The starting design was an 86-residue minibinder that rested mainly by its third helix on the strands of the target, the CS domain of the uncharacterized protein OsI_027940 from Oryza sativa subsp. indica.

Target sequence: SRHPEVKWAQRIDKVYITVQLADAKDAKVNLEPEGVFSFSATAGTDGNLYESKLELNDKVNVEESKISVGVRSIFCIVEKAEAKWWKKLV

Starting binder sequence: GPPKYTVAELDAMLEKAKAYLREQARKLKAAGMELEKAKADLMSIHDNFKNFVLRNADPGVDRNDINAILMDFAQTHSEAVKALEQ

Structure prediction before any mutation:
């Protein structure tokens, strides 16, 4: 499988994650309260499989998080379980 | 010197900018505007807000907050363009 580029940004209470993968098909995005973000999709003219698994800095609130699969990217707003700055994404 | 904005002010401006962008997309679609012209109009709105934030944020505003604001607005722009195409 291939690993797309991931960009991220944060606020004190949430993390924004962009998976840079255009025209994703059959996208499956999972977020676990322990802070595990995982994704798989097919993309490109050859139908290659793309996936990532990120063990995030801390626990998250899955129910309050939002996921959007767009034409140019897959975007997730992850709610932090505790409002504090993370030193790193993973 | 020119005004510099706090995080709270930028967040308020972000929400207003997001609402404006969504309303413009709705109006352009309802008016039947040519898709490429409508996309150019939305891109102009996106670029104008991005440049505004980068130029006018108080130097003390945390870089994480700036990046998050810009990423939030970029996603709102992407969603608005998708809505035009549907």

Binder Met71 lay against target Trp8, Tyr16, Ile17, Thr18 and Phe75, with binder Ala68, Asp72 and Gln75 touching the same face. Toward one end, binder Asp11 and Asp65 formed salt bridges with target Arg11; at the other, binder Lys82 hydrogen-bonded to the backbone of target Val69.

Nothing was made or assayed, so all structures and binding effects are predictions. Each mutant was compared with the parent sequence, meaning the best design up to that point.

With R63E and N67Y, predicted affinity was lower. On the binder's third helix, Arg63 had made no lasting contact and Asn67 had only grazed target Ala9. The mutant could not be placed reliably, and those sparse contacts did not explain why.

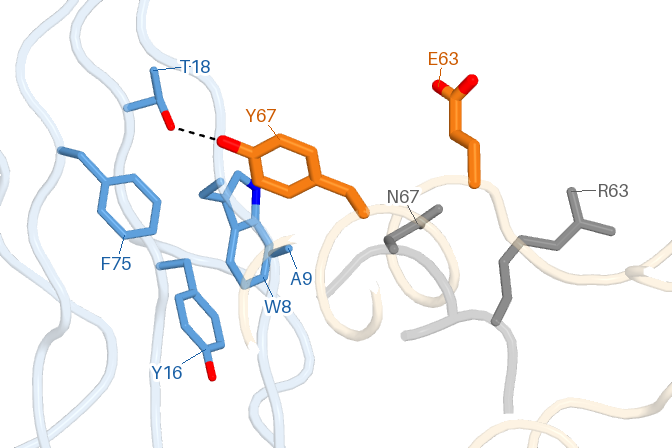
R63E and N67Y near target Trp8, Ala9 and Tyr16, with old side chains in gray, new ones in orange and target residues in blue. Here and below, any dashes link polar atoms that lie close in one sampled model; a bond that most other predictions lack is treated as absent in the text.

The combination V7D, N67V, A68Y and K82Y was predicted to be harmful. No dependable binding mode emerged. Binder Ala68 had nestled against target Arg11 and Tyr16, where tyrosine may have been too bulky, and the swap at 82 removed the lysine that bonded to target Val69.

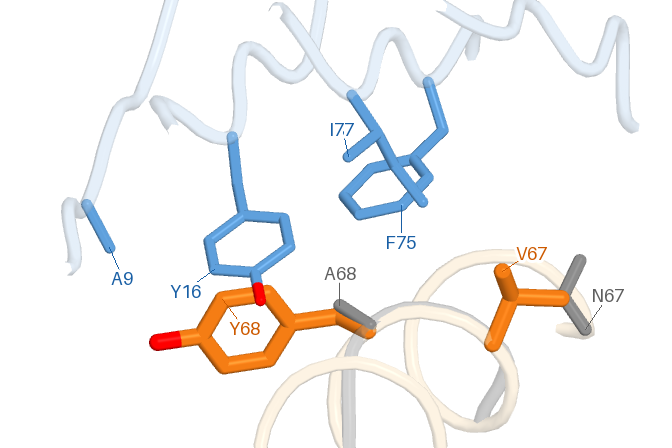
A68Y and N67V with target Ala9, Tyr16, Phe75 and Ile77, the old binder overlaid on the new pose.

Swapping in D11W, N64Y, M71V and V81Y lowered predicted affinity and left the binder's position uncertain. The binder gave up an acid that paired with target Arg11 and the long methionine at the center of the interface. Either loss could have mattered.

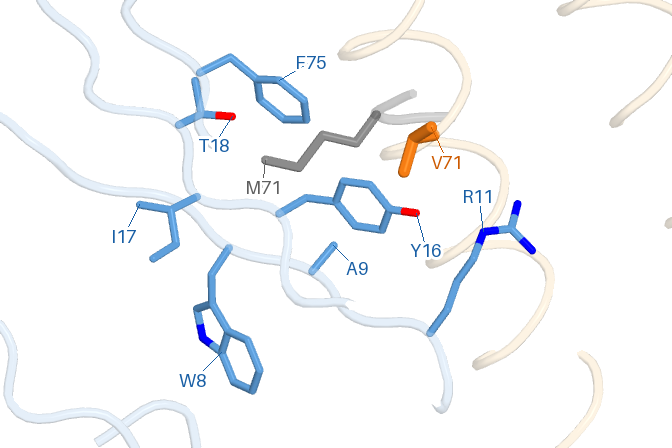
M71V among target Trp8, Tyr16, Ile17, Thr18 and Phe75.

A mutant carrying D11W, A68Y, K82F and E85I also had lower predicted affinity, with no trustworthy placement. Large rings replaced the binder's Asp11, Ala68 and Lys82, so lost polar bonds and crowding beside target Tyr16 were both plausible causes.

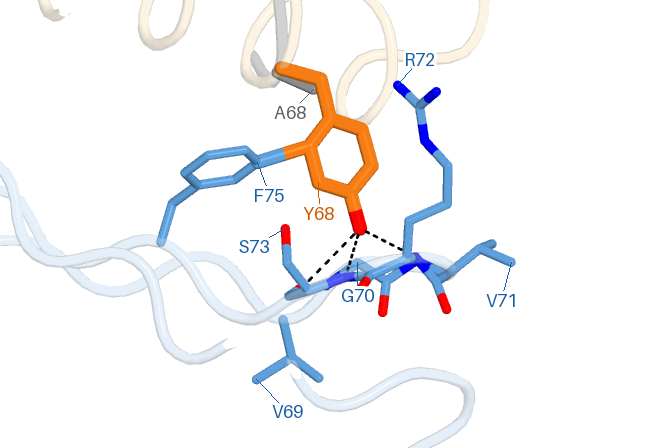
A68Y with target Val69, Arg72 and Phe75, the old binder overlaid on the new pose.

On its own, S78L was predicted to be harmful. Binder Ser78, late in the third helix, had only brushed target Arg72, and the leucine version found no convincing fit. The site may have had little room for a larger side chain, although the contacts did not establish this.

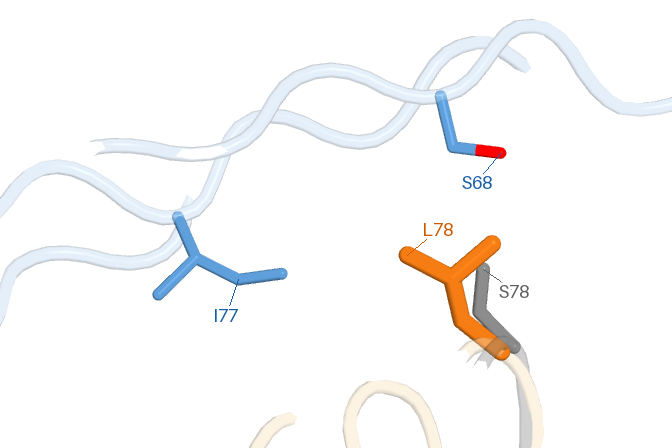
S78L with target Ser68 and Ile77, the old binder overlaid on the new pose.

M71F gave much higher predicted affinity. Like the methionine, binder Phe71 touched target Trp8, Tyr16, Thr18 and Phe75, but it exchanged Ile17 for Lys7 and Ala9. Binder Gln75 also gained a hydrogen bond to target Ser73. A broad, rigid ring probably covered this aromatic patch better in this pose. The mutant became the parent sequence.

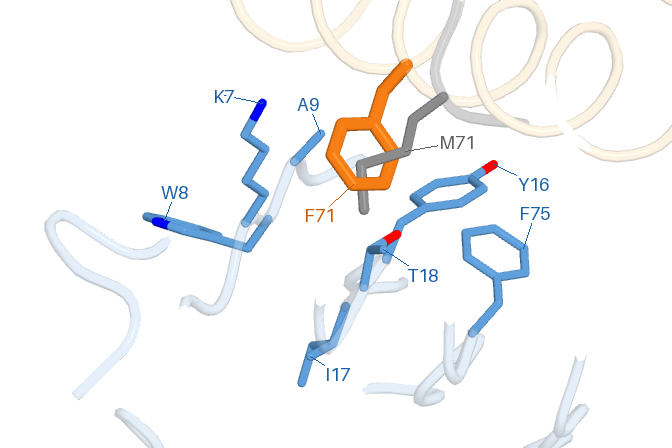
M71F among target Lys7, Trp8, Ala9, Tyr16 and Phe75.

Together, D11W and D65Y were predicted to be harmless, without a gain. Both binder acids lost their salt bridges to target Arg11. In a different pose, binder Trp11 lay against target Arg11 and Tyr16, and binder Tyr65 against target Ala9. New packing may have offset the lost charge pairing. Neither swap was kept.

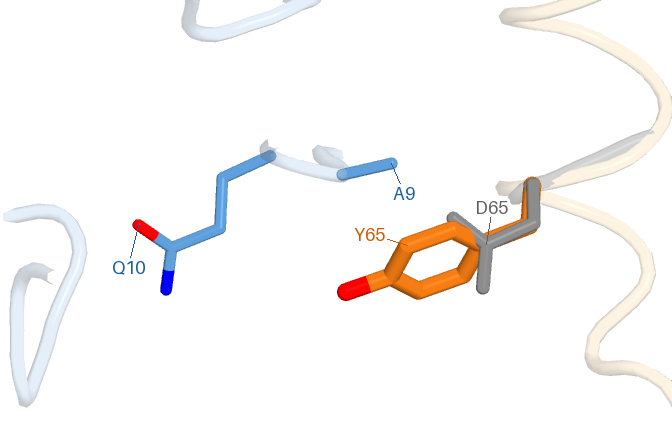
D65Y with target Ala9 and Gln10, the old binder overlaid on the new pose.

After Q75V, predicted affinity was much lower. Binder Gln75 had hydrogen-bonded to target Ser73 and leaned on target Phe75, whereas the mutant had no well-defined placement. Valine is short, nonpolar and a poor helix former, and probably could not replace those contacts.

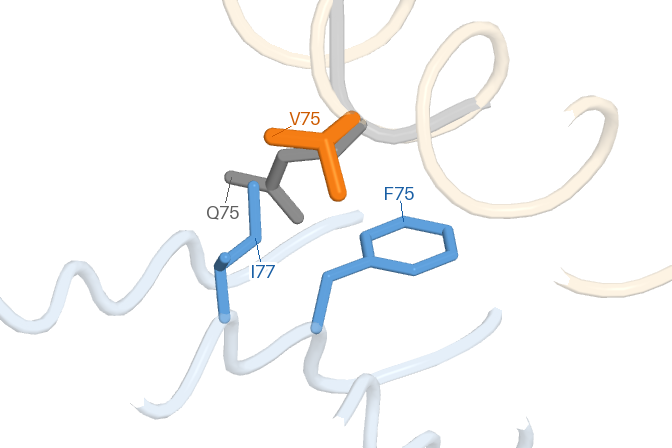
Q75V with target Phe75 and Ile77, the old binder overlaid on the new pose.

The pair D72E and Q75F was predicted to be very helpful. Binder Asp72 had scarcely reached target Tyr16; the longer Glu72 packed against it, hydrogen-bonded to it and formed a salt bridge with target Lys14. Binder Phe75 spread over target Lys66, Ile67, Ser68, Phe75 and Ile77. The pose shifted, taking binder Phe71 off target Lys7 and onto Ile17, Cys76 and Ile77. Longer polar reach and more buried nonpolar surface could both have contributed, and both swaps entered the parent sequence.

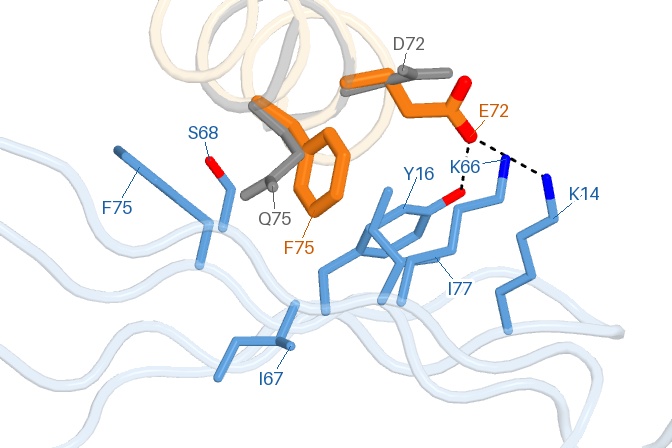
D72E and Q75F with target Lys14, Tyr16, Ile67 and Phe75, the old binder overlaid on the new pose.

V7A, D11E, N67Y and A74L gave much lower predicted affinity. Binder Glu11 and Leu74 kept their predecessors' contacts, and Tyr67 added packing on target Trp8, Ala9 and Tyr16 and a hydrogen bond to Thr18. However, binder Phe71 lost target Ile17 and Thr18, and binder Glu72 lost target Lys14. The tyrosine may have competed with Phe71, a helical turn away, for the same surface.

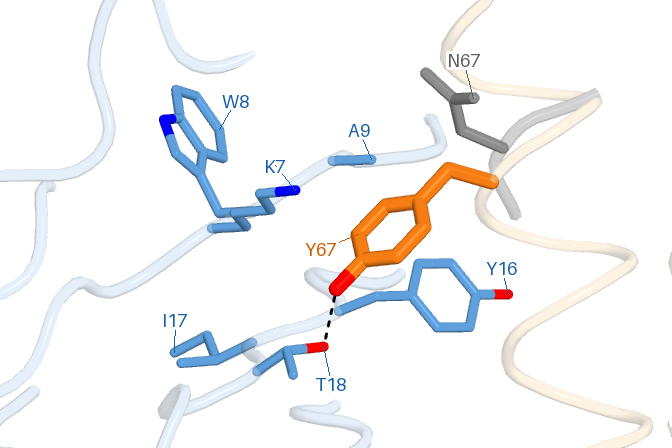
N67Y beside target Trp8, Ala9, Tyr16 and Thr18.

The single swap D11Y was predicted to be very harmful. Tyrosine on the binder's first helix still touched target Arg11 but could not pair with its charge, and the salt bridges of binder Asp65 and Glu72 also disappeared. The acid therefore seemed important in this pose; the tolerated tryptophan had come with another swap and a different pose.

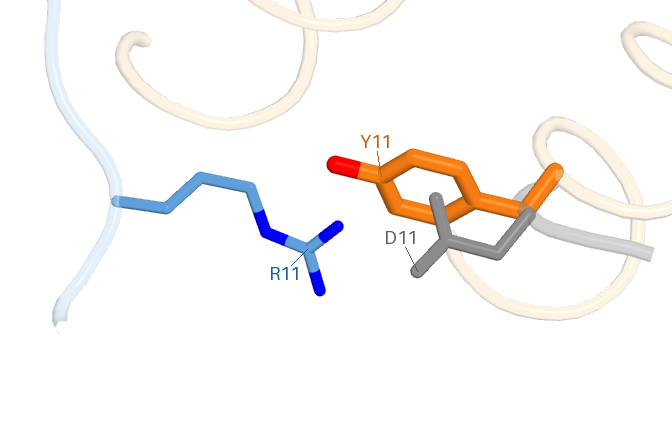
D11Y beside target Arg11.

Predicted affinity was lower for D58A, D65E, F71M and S78P. Binder Glu65 retained the bridge to target Arg11, and binder Met71 reached target Lys7, Trp8 and Ala9. Binder Pro78 touched target Val69, Gly70 and Phe75, but the hydrogen bonds from binder positions 78 and 79 to target Ser68 were gone. Proline, which tends to distort helices, was a plausible but unproven cause.

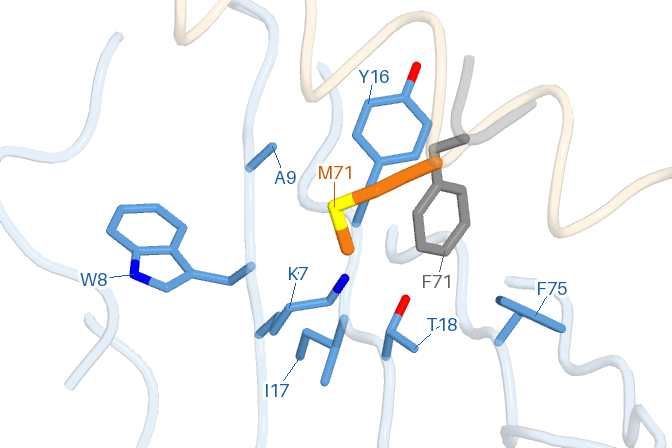
F71M among target Lys7, Trp8, Ala9, Tyr16 and Thr18.

The set N64S, D65W, F71I and F75Y was predicted to be harmful. Binder Tyr75 kept the phenylalanine's contacts, and binder Ser64 bonded to the backbone of target Gln10. Binder Ile71, however, touched only target Tyr16, and binder Trp65 traded a salt bridge for packing on target Arg11 and Trp85. Thinner central packing and the lost charge may have outweighed the additions.

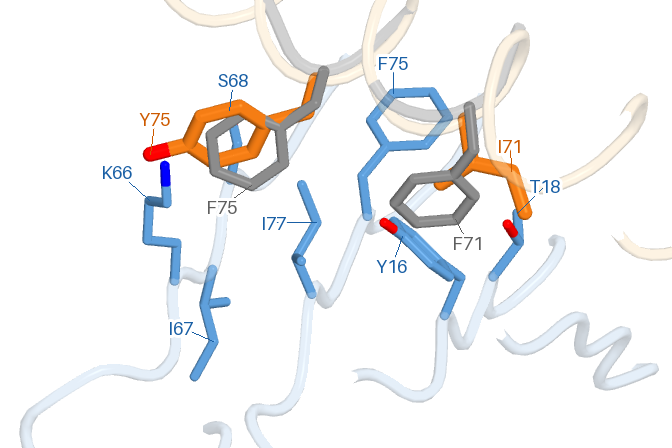
F71I and F75Y with target Tyr16, Ile67, Phe75 and Ile77.

With Y20F, K27I, E34D and F71M, predicted affinity was higher. Only position 71 touched the target: methionine kept target Tyr16, Ile17 and Thr18 and exchanged Phe75, Cys76 and Ile77 for Lys7 and Trp8. Binder Glu72 switched from target Lys14 to Arg11, which binder Asp65 released, and binder Asn64 bonded to the backbone of target Gln10. Flexible methionine may have suited a binder that now carried Phe75, or the distant swaps may have helped the fold. All four passed into the parent sequence.

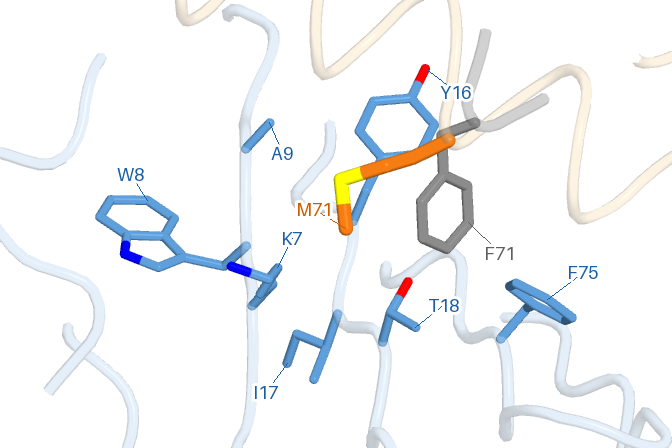
F71M beside target Lys7, Trp8, Tyr16, Ile17 and Thr18.

N67M and E79Q left predicted affinity essentially unchanged and were not adopted. Binder position 67 still only grazed target Ala9. Binder Gln79 preserved the hydrogen bond and packing with target Ser68, suggesting that this contact did not need a negative charge.

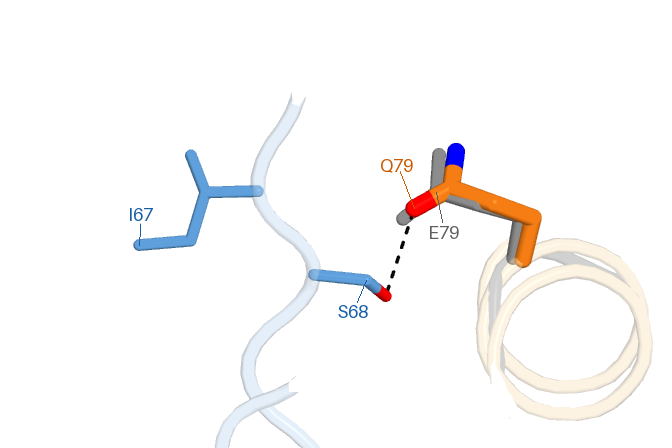
E79Q beside target Ile67 and Ser68.

The mutant with V7A, K16R, D58G and F75H had much lower predicted affinity and could not be positioned with confidence. Of the binder residues replaced, only Phe75 had made steady contact. Smaller, more polar histidine probably suited the patch around target Ile67, Phe75 and Ile77 poorly, though it was not tried alone.

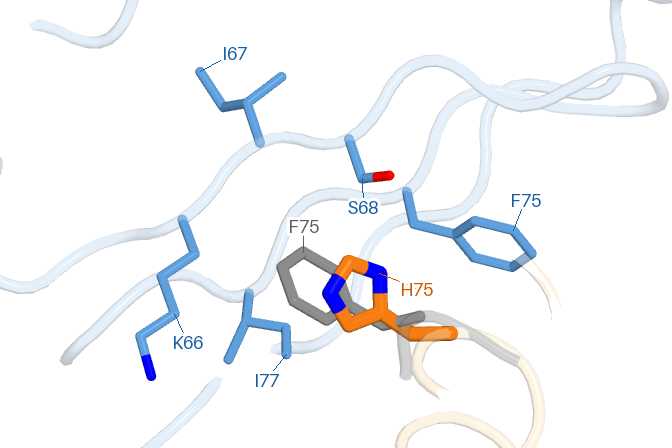
F75H among target Lys66, Ile67, Ser68, Phe75 and Ile77.

Combining D11E, N67Y, E72D and A74L was predicted to be very harmful, and no reliable complex resulted. Shortening binder Glu72 may have put target Arg11 and Tyr16 out of reach. The other three swaps had already appeared together in an unfavorable mutant, so E72D could not be singled out.

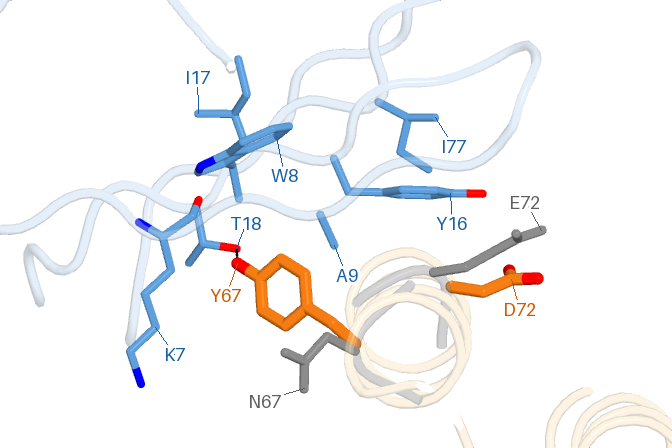
N67Y and E72D with target Trp8, Tyr16, Thr18 and Ile77.

L14W, I69E, M71V and A74M lowered predicted affinity. Binder Glu69 gained a salt bridge to target Arg11, but binder Asp11 and Glu72 lost theirs. Binder Met74 stayed on target Phe75, while binder Val71 reached only target Tyr16 and Ile77. The acids may have competed for one arginine, and valine appeared too short to span the central patch.

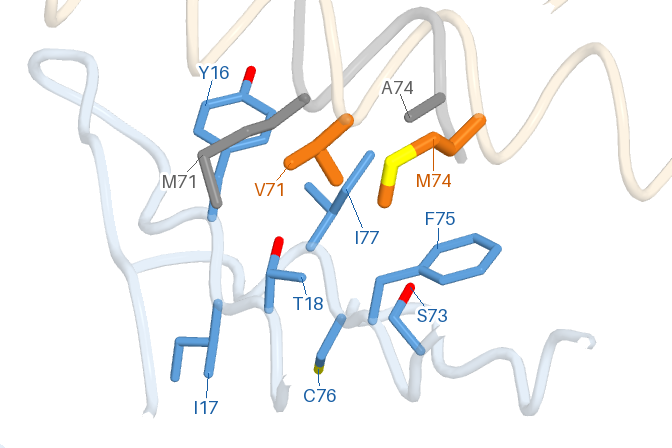
M71V and A74M with target Tyr16, Thr18, Phe75 and Ile77.

K16Q was predicted to be harmless but brought no advantage. Neither side chain at this site on the binder's first helix made steady contact with the target. Binder Lys82 gained a hydrogen bond to target Ser68 without evident benefit, and the parent sequence was retained.

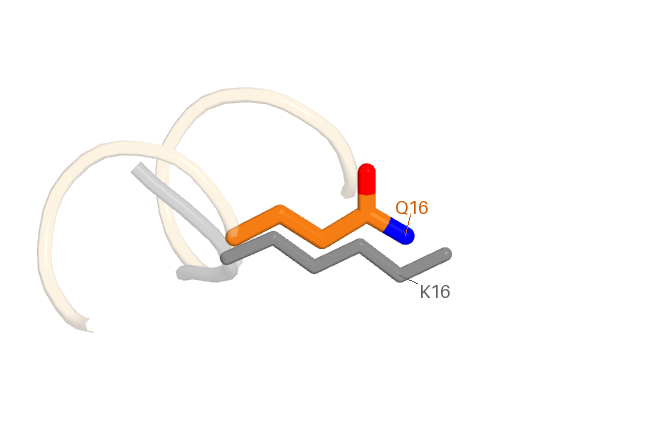
K16Q on the binder, with no target residue near enough to be drawn.

The best design overall was the mutant that added Y20F, K27I, E34D and F71M. It differed from the start by Y20F, K27I, E34D, D72E and Q75F, since position 71 had returned to methionine. Its interface was modelled with confidence, and its predicted affinity was much higher than that of the starting design.

Final binder sequence: GPPKYTVAELDAMLEKAKAFLREQARILKAAGMDLEKAKADLMSIHDNFKNFVLRNADPGVDRNDINAILMEFAFTHSEAVKALEQ

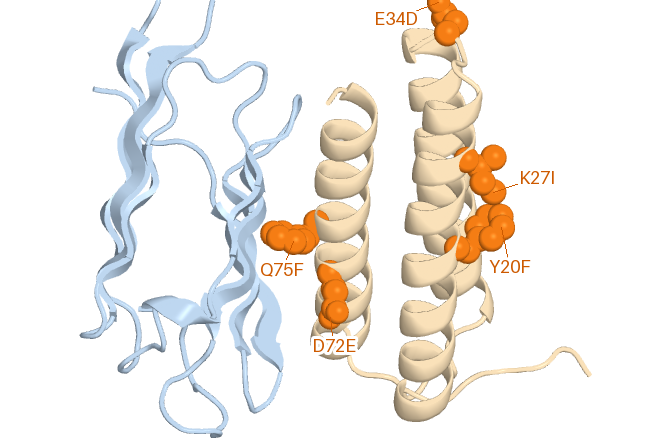
The final complex, with the target in pale blue, the binder in pale orange and side chains that differ from the start as orange spheres.

The predictions favored a helix laid across the target's strands, with large nonpolar side chains at binder positions 71 and 75. Methionine or phenylalanine at 71 covered the surface around target Tyr16 and Thr18, and phenylalanine at 75 covered target Lys66 to Ser68, Phe75 and Ile77. Around this core they favored binder Asp11 and Glu72 paired with target Arg11, the glutamate also bonding to target Tyr16. Small binder residues remained at 68 and 74, serine at 78 and glutamate or glutamine at 79 bonded to target Ser68, and binder Asn64 and Lys82 held the target backbone at either end.

The clearest swaps to avoid, each predicted to be harmful alone, were tyrosine at binder position 11, valine at 75 and leucine at 78. Evidence from combined swaps, and therefore less certain, also weighed against valine or isoleucine at 71, histidine at 75, tyrosine at 67 or 68, and proline at 78. Added contacts at the margins did not raise predicted affinity when packing at position 71 shrank.